Designing a minibinder against a bacterial oxidoreductase

Our target is an oxidoreductase from Pseudomonadota, or possibly one domain of it.

Target sequence: MSCLPDGGRIINLSLGFATRPAPVAAMYSMAKASINTLTHALALELGPRRITVNAVAPGWTRTDMNAAVRENAQLVQAIEADTAPGRFGEPEDIASVVAFLASEEGRWVTGQVVEASGGHKL

The site is an exposed strand, flanked by largely nonpolar helical surfaces and bordered by loops. We begin with a minibinder of 87 residues.

Starting sequence: MSKEEKIAEAELEAIVKAFEKKAKKLGQKDEVIIHLPDKILKGGRETYIIKPFDEKKKKKRKKLAKEGGEKELVELLKKEIYEILDQ

In silico complex, binder last:
């Protein structure tokens, strides 16, 4: 018996390589190309079960853990300048994207890799 | 675990917690698998299944990623996801 019924959702949260140095990205996430390929392949394979498969790649996000990093004014200024809204994301900014993809309204979105990064370094 | 790893892990954990809070407020009831790279987060809400990729295969995934073995890496990850689906 499957733990994900028909009409379910798979959402891969990953670190965006555009927002992290390569060593950190290698330690925590699959290569971007592999995540894209996985997402596309599973979306096709699970589509007949009405399961959508997407990936979300967050940008810089404010947390208590990175508070000390955010005290570096030059780093913060660079990140904000490279982010289209001019600010760090909040966890809620990314969570809203995940919630949309998980909802009934997201039923026609599958096989997509969504950068929820505020356009960091576009 | 390094400082950079702890920071990245905390960002993903904060996003998952914010999602769980939002989904509960909205009454979202569909089953959702949220996969996190190389991290286990406690799931157990009836509406959501939060599963890491297999921790035991972490070194193999990293090796394949370094060697440019994309096809092999994708097949490993697919196998891990299908194992979750069969539970």
């Amino acid at each position: 018996m499957s733990c994900l019924p028909d009409g379910g959702r798979i959402i891969n949260l990953s670190l965006g390589f555009a927002t992290r140095p390569a060593p950190v990205a290698a330690m925590y996430s699959m290569a971007k190309a592999s995540i894209n390929t996985l997402t596309h392949a599973l979306a096709l394979e699970l589509g007949p079960r009405r399961i959508t498969v997407n990936a979300v790649a967050p940008g810089w996000t404010r947390t208590d853990m990175n508070a000390a990093v955010r005290e570096n004014a030059q780093l913060v200024q660079a990140i904000e300048a490279d982010t289209a809204p001019g600010r760090f994301g909040e966890p809620e900014d990314i969570a809203s994207v995940v919630a949309f993809l998980a909802s009934e309204e997201g039923r026609w979105v599958t096989g997509q890799v969504v950068e929820a990064s505020g356009g960091h370094k576009l | 675990m390094s400082k950079e790893e702890k920071i990245a892990e905390a960002e993903l954990e904060a996003i998952v917690k914010a999602f769980e809070k939002k989904a509960k407020k909205l009454g979202q009831k569909d089953e959702v698998i949220i996969h996190l790279p190389d991290k286990i987060l406690k799931g157990g809400r009836e509406t959501y299944i939060i599963k890491p990729f297999d921790e035991k295969k972490k070194k193999k995934r990293k090796k394949l990623a370094k060697e440019g073995g994309e096809k092999e890496l994708v097949e490993l990850l697919k196998k891990e996801i299908y194992e979750i689906l069969d539970q």

The binder's first strand pairs with the target's strand from Arg9 to Leu13. Its first helix reaches from target Val24 and Tyr28 to the target helix spanning Pro91 to Ala102, while its third lies along target Ser34 to Leu46. All structures and binding outcomes here are computed, not measured. Each variant mutates the incumbent, the best binder so far, and is compared with it.

Can the isoleucine 34 to threonine variant out-bind the starting design?

Prediction: No, it falls short. Ile34, on the binder's first strand, rests against target Leu13, and with threonine the binder cannot be placed reliably. A smaller, polar side chain probably covers that leucine poorly. The starting design stays.

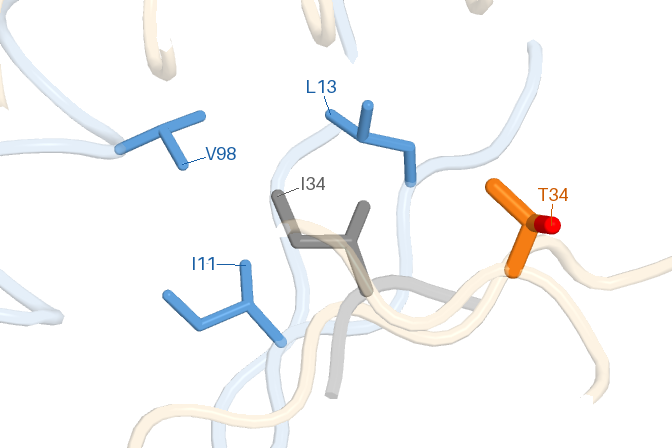
Isoleucine 34 to threonine, laid onto the earlier pose, with the old side chain gray, the new one orange, and target Ile11, Leu13 and Val98 blue. Dashes in these pictures mark polar contacts in a single prediction; a bond that most other predictions lack is treated as absent in the text.

A quick check on glutamate 5 to lysine with leucine 12 to glutamine: gain, loss, or wash?

Prediction: A wash. Both sit in the binder's first helix. Position 5 loses its contact with target Tyr28. Leu12 only grazes target Pro58, whereas glutamine meets target Leu13 and Leu15 and hydrogen-bonds to the Leu13 backbone. Gains and losses may cancel, and neither mutation is kept.

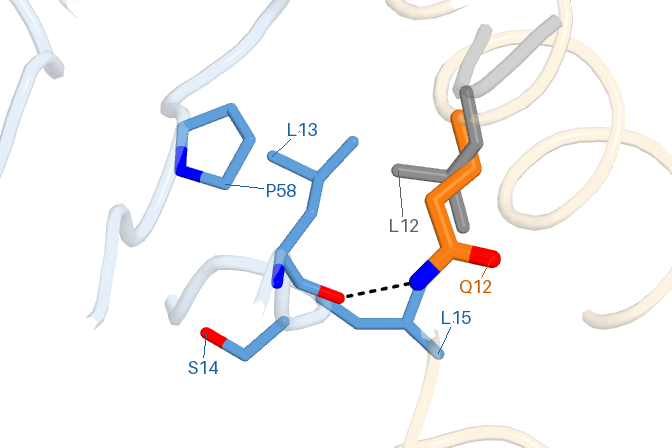
Leucine 12 to glutamine, with target Leu13, Ser14, Leu15 and Pro58.

Claim: alanine 14 to arginine makes a better binder than the incumbent. Agree or disagree?

Prediction: Disagree; it binds worse. Ala14, in the first helix, lies against target Pro91, and the variant has no dependable pose. A spot that suits a methyl group may lack room for a long, charged chain.

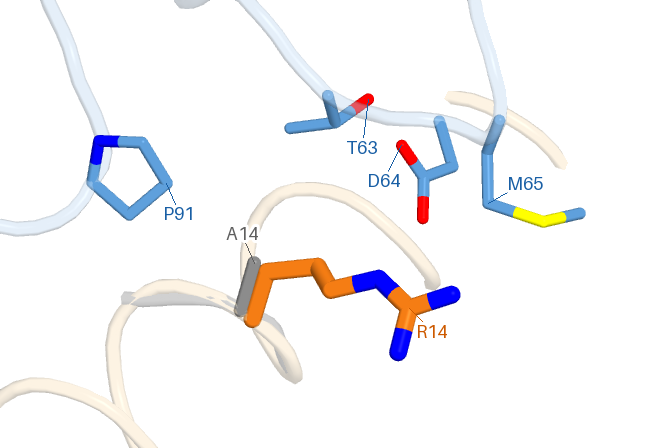
Alanine 14 to arginine, with target Thr63, Asp64, Met65 and Pro91.

Should valine 32 to isoleucine with isoleucine 40 to tyrosine count as a gain of binding?

Prediction: No, it loses a great deal. Val32, on the first strand, contacts target Arg9 and Ala102, while Ile40, on the second, has no lasting target contact. The variant's placement is uncertain, and this pair alone cannot tell us which mutation is responsible.

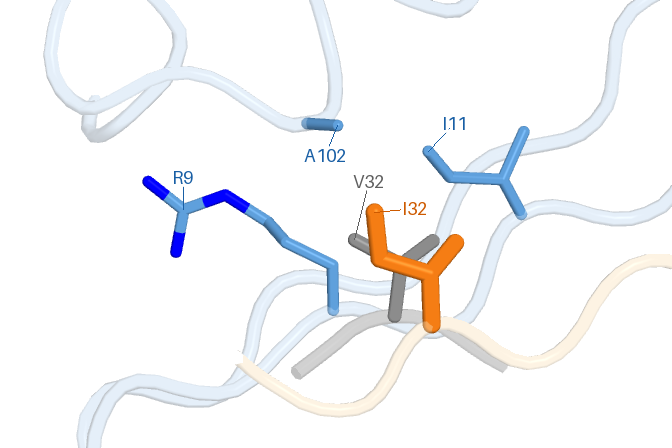
Valine 32 to isoleucine, with target Arg9, Ile11 and Ala102.

What is the binding outcome of glutamate 5 to tyrosine with alanine 18 to aspartate?

Prediction: A large reduction. In the incumbent's first helix, Glu5 touches target Tyr28, and Ala18 meets target Pro91 and Glu92. No convincing complex emerges for the variant. Aspartate might be repelled by Glu92, though the tyrosine could also contribute.

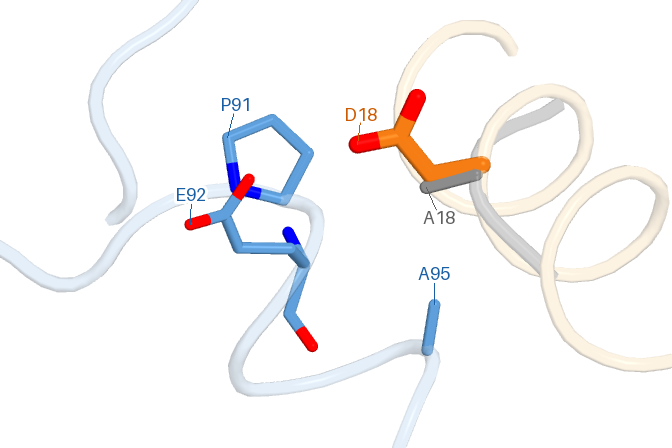
Alanine 18 to aspartate, with target Pro91, Glu92 and Ala95.

Would valine 16 to glutamate hurt the binder's grip?

Prediction: Yes, severely. Val16, in the first helix, only brushes target Leu13, yet the variant finds no settled pose. So light a contact explains little. Perhaps a charge near this nonpolar region disturbs the binder's own packing.

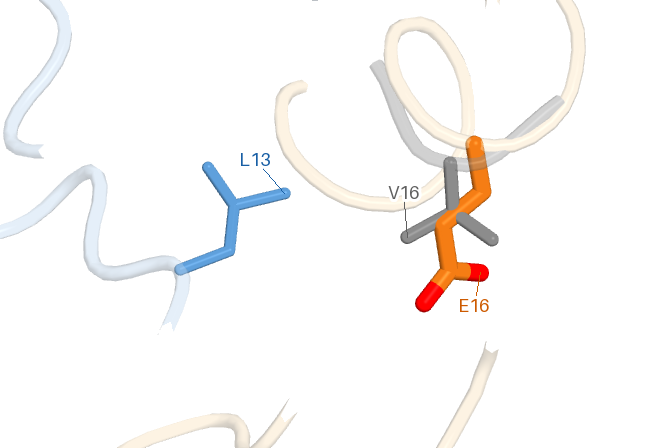
Valine 16 to glutamate, with target Leu13.

Can alanine 18 to tyrosine beat the incumbent?

Prediction: No, it falls far short. Alanine fits against target Pro91 and Glu92, while tyrosine leaves the binding arrangement unresolved. Together with the aspartate-containing variant, this suggests that the helices approach too closely here for a larger side chain.

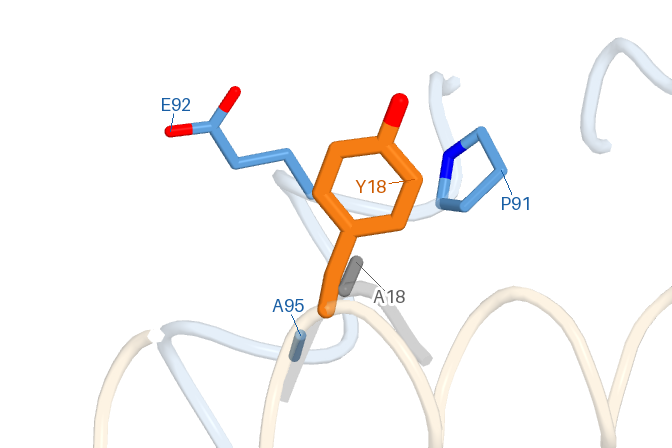
Alanine 18 to tyrosine, with target Pro91, Glu92 and Ala95.

Now valine 32 to isoleucine alone: gain, loss, or wash?

Prediction: A loss. Valine's fit against target Arg9 and Ala102 gives way to an uncertain pose, so even one extra carbon may crowd the site. The predicted loss is milder than for the earlier pair, suggesting that isoleucine 40 to tyrosine adds a cost there.

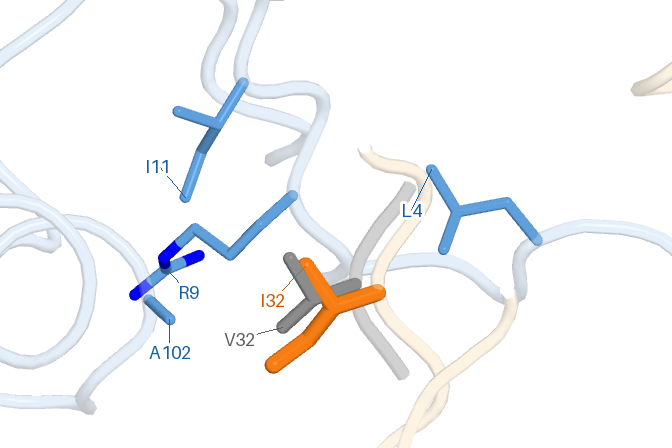
Valine 32 to isoleucine, with target Leu4, Arg9, Ile11 and Ala102.

Claim: glutamate 11 to leucine improves on the incumbent. Agree or disagree?

Prediction: Disagree; it is about equal. Glu11, in the first helix, forms a salt bridge with target Arg20, hydrogen-bonds to Asn66 and touches Thr63. Leucine gives up the polar bonds and settles against target Pro58, Thr61 and Thr63. Packing appears to compensate, but the incumbent keeps its glutamate.

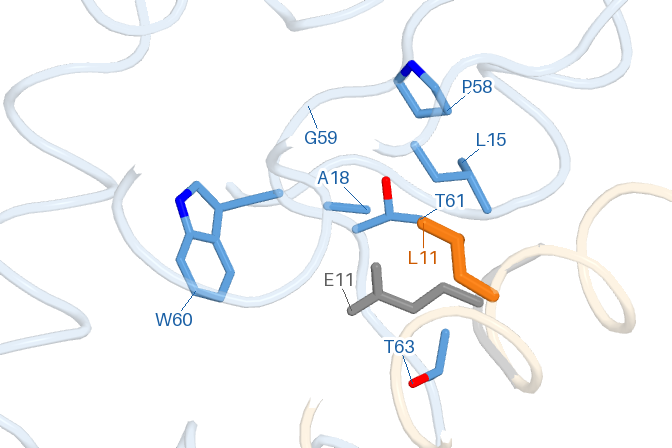
Glutamate 11 to leucine, with target residues including Pro58, Thr61 and Thr63.

Should valine 32 to glutamine be considered a gain-of-binding variant?

Prediction: No, it loses binding heavily. Without valine against target Arg9 and Ala102, the binder again lacks a reliable placement. Glutamine is both longer and polar, which may explain why it fares worse than isoleucine.

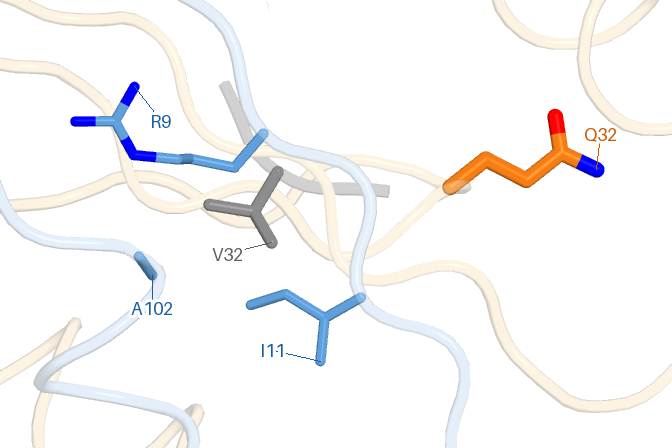
Valine 32 to glutamine, laid onto the earlier pose, with target Arg9, Ile11 and Ala102.

What happens to binding with histidine 35 to glycine?

Prediction: A reduction. His35, on the first strand, makes backbone hydrogen bonds with target Ile11 and Leu13, and both touches and hydrogen-bonds to Asn12. The variant's pose is doubtful. Glycine could still make backbone bonds, but it has no side chain, and its flexibility probably loosens the strand.

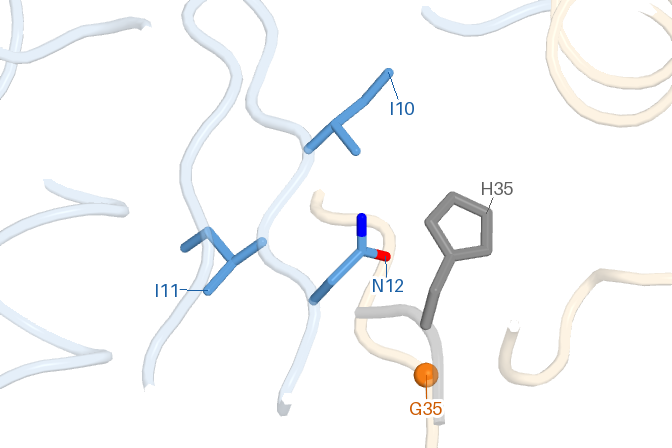
Histidine 35 to glycine, with target Ile10, Ile11 and Asn12.

Would valine 74 to alanine weaken the binder's hold?

Prediction: No, binding should hold steady. From the third helix, either residue reaches target Ser34, Thr37 and Leu38, so valine's extra bulk seems dispensable. With nothing gained, the starting design remains the incumbent.

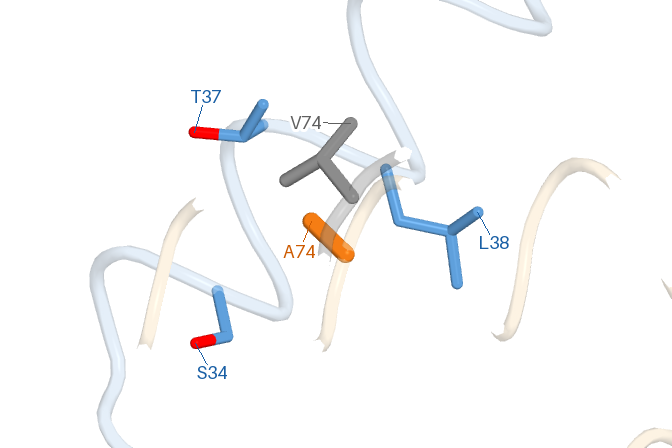
Valine 74 to alanine, with target Ser34, Thr37 and Leu38.

Can the phenylalanine 19 to tyrosine variant out-bind the incumbent?

Prediction: Yes, it can. Either ring, projecting from the first helix, covers target Ala95, Val98, Ala99 and Ala102, so local contacts do not explain the difference. Elsewhere, binder Asp38 gains a hydrogen bond to target Ser14, and binder Pro37 shifts from target Tyr28 to Asn12 and Ile35. The binder may be seating itself a little differently. Tyr19 is carried forward.

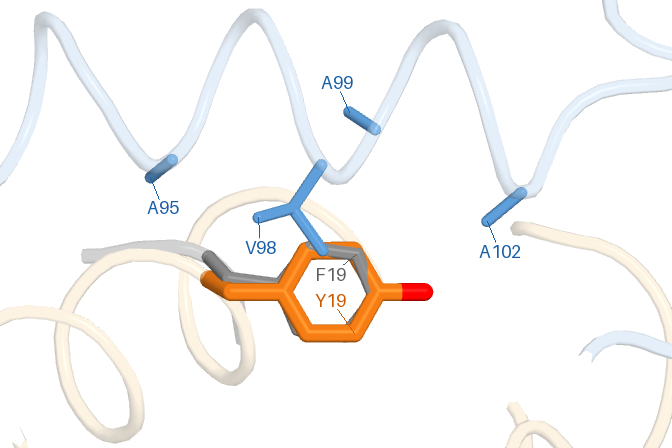
Phenylalanine 19 to tyrosine, with target Ala95, Val98, Ala99 and Ala102.

A quick check on glutamine 87 to phenylalanine: gain, loss, or wash?

Prediction: A wash. The binder's terminal glutamine skims target Met1, Ser2 and Cys3, whereas phenylalanine leans on target Arg49. A contact from a presumably mobile chain end may be worth little. Gln87 stays.

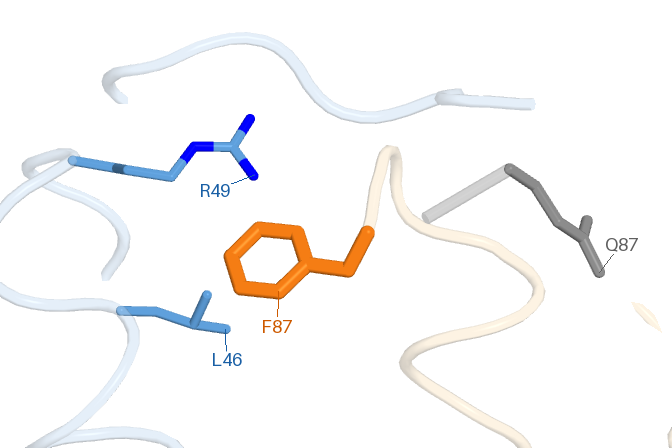
Glutamine 87 to phenylalanine, with the old binder laid onto the new pose beside target Leu46 and Arg49.

Claim: lysine 42 to proline gives a better binder. Agree or disagree?

Prediction: Disagree; the two are about level. Lys42, on the second strand, makes only glancing contact with target Met27 and Tyr28, and proline makes no persistent contact. Proline often disrupts strands, but this peripheral position seems to tolerate it. The incumbent stands.

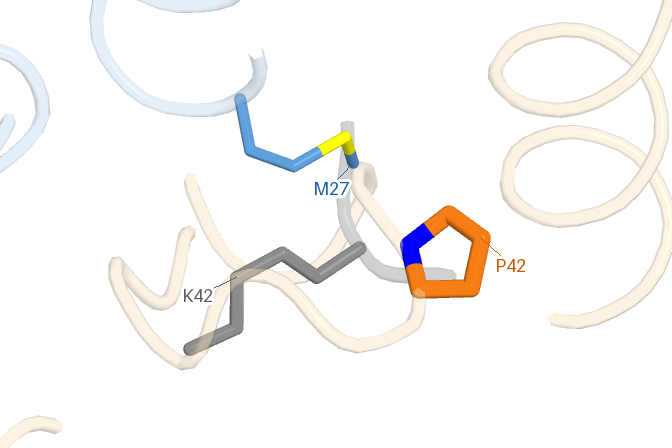
Lysine 42 to proline, with the old binder laid onto the new pose beside target Met27.

Should glutamate 9 to lysine count as a gain of binding?

Prediction: Yes, and a large one. Glu9, in the first helix, hardly reaches target Tyr28, but lysine lies against it. Binder Glu5, Ala8 and Pro37 also pick up contact with that tyrosine, although binder Ile15 loses target Leu13 and Pro37 leaves target Asn12 and Ile35. Lysine's long chain and positive charge plausibly suit the aromatic ring, and may ease repulsion among the helix's glutamates. Lys9 joins Tyr19 in the incumbent.

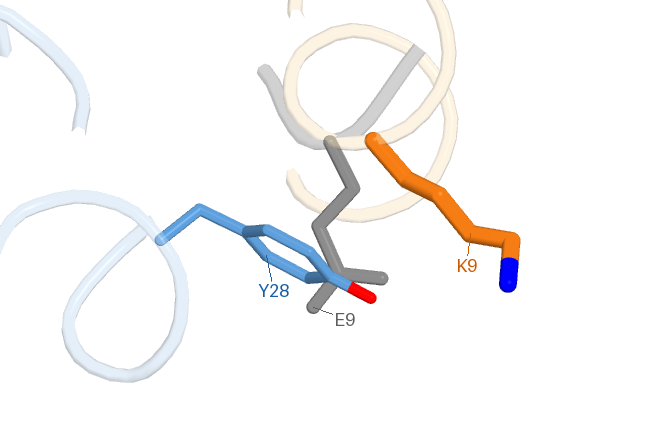
Glutamate 9 to lysine, with target Tyr28.

What is the binding outcome of arginine 45 to lysine with aspartate 54 to serine?

Prediction: An improvement. Both sit in binder loops, without sustained target contact before or after. Binder Lys66 newly touches target Ala26, but the contacts offer no direct explanation, and neither mutation can take individual credit. Both are kept.

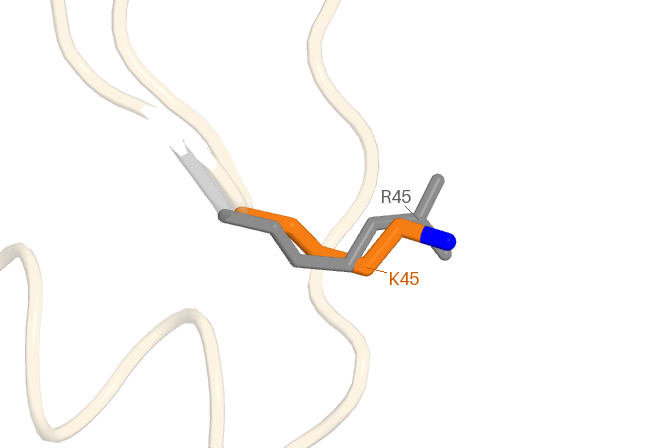
Arginine 45 to lysine, with no target residue near enough to be drawn.

The best design overall therefore carries glutamate 9 to lysine, phenylalanine 19 to tyrosine, arginine 45 to lysine and aspartate 54 to serine. It is predicted to bind far better than the start, with a confidently modelled interface.

Final sequence: MSKEEKIAKAELEAIVKAYEKKAKKLGQKDEVIIHLPDKILKGGKETYIIKPFSEKKKKKRKKLAKEGGEKELVELLKKEIYEILDQ

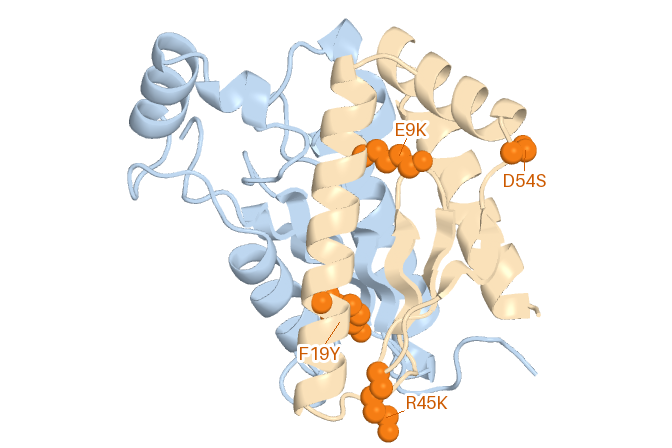
The whole final complex, with the target pale blue, the binder pale orange and the side chains that differ from the start as orange spheres.

So what does this target want from a binder? The predictions favor a strand paired with its own, carrying compact, nonpolar Val32, hydrophobic Ile34 against target Leu13, and His35 beside target Asn12. On the binder's first helix, they favor small alanines at 14 and 18 against target Pro91, nonpolar Val16, tyrosine at 19 over target Val98 and Ala99, and lysine at 9 against target Tyr28. The third helix supplies modelled nonpolar contacts through Leu77, Ile81 and Leu85, though no variant tests them.

The predictions leave latitude at binder positions 11, 42, 74 and 87, and favor Lys45 and Ser54 as a pair. They argue against bulk at 14, 18 or 32, a negative charge at 16, polar replacements at 32 or 34, and glycine at 35.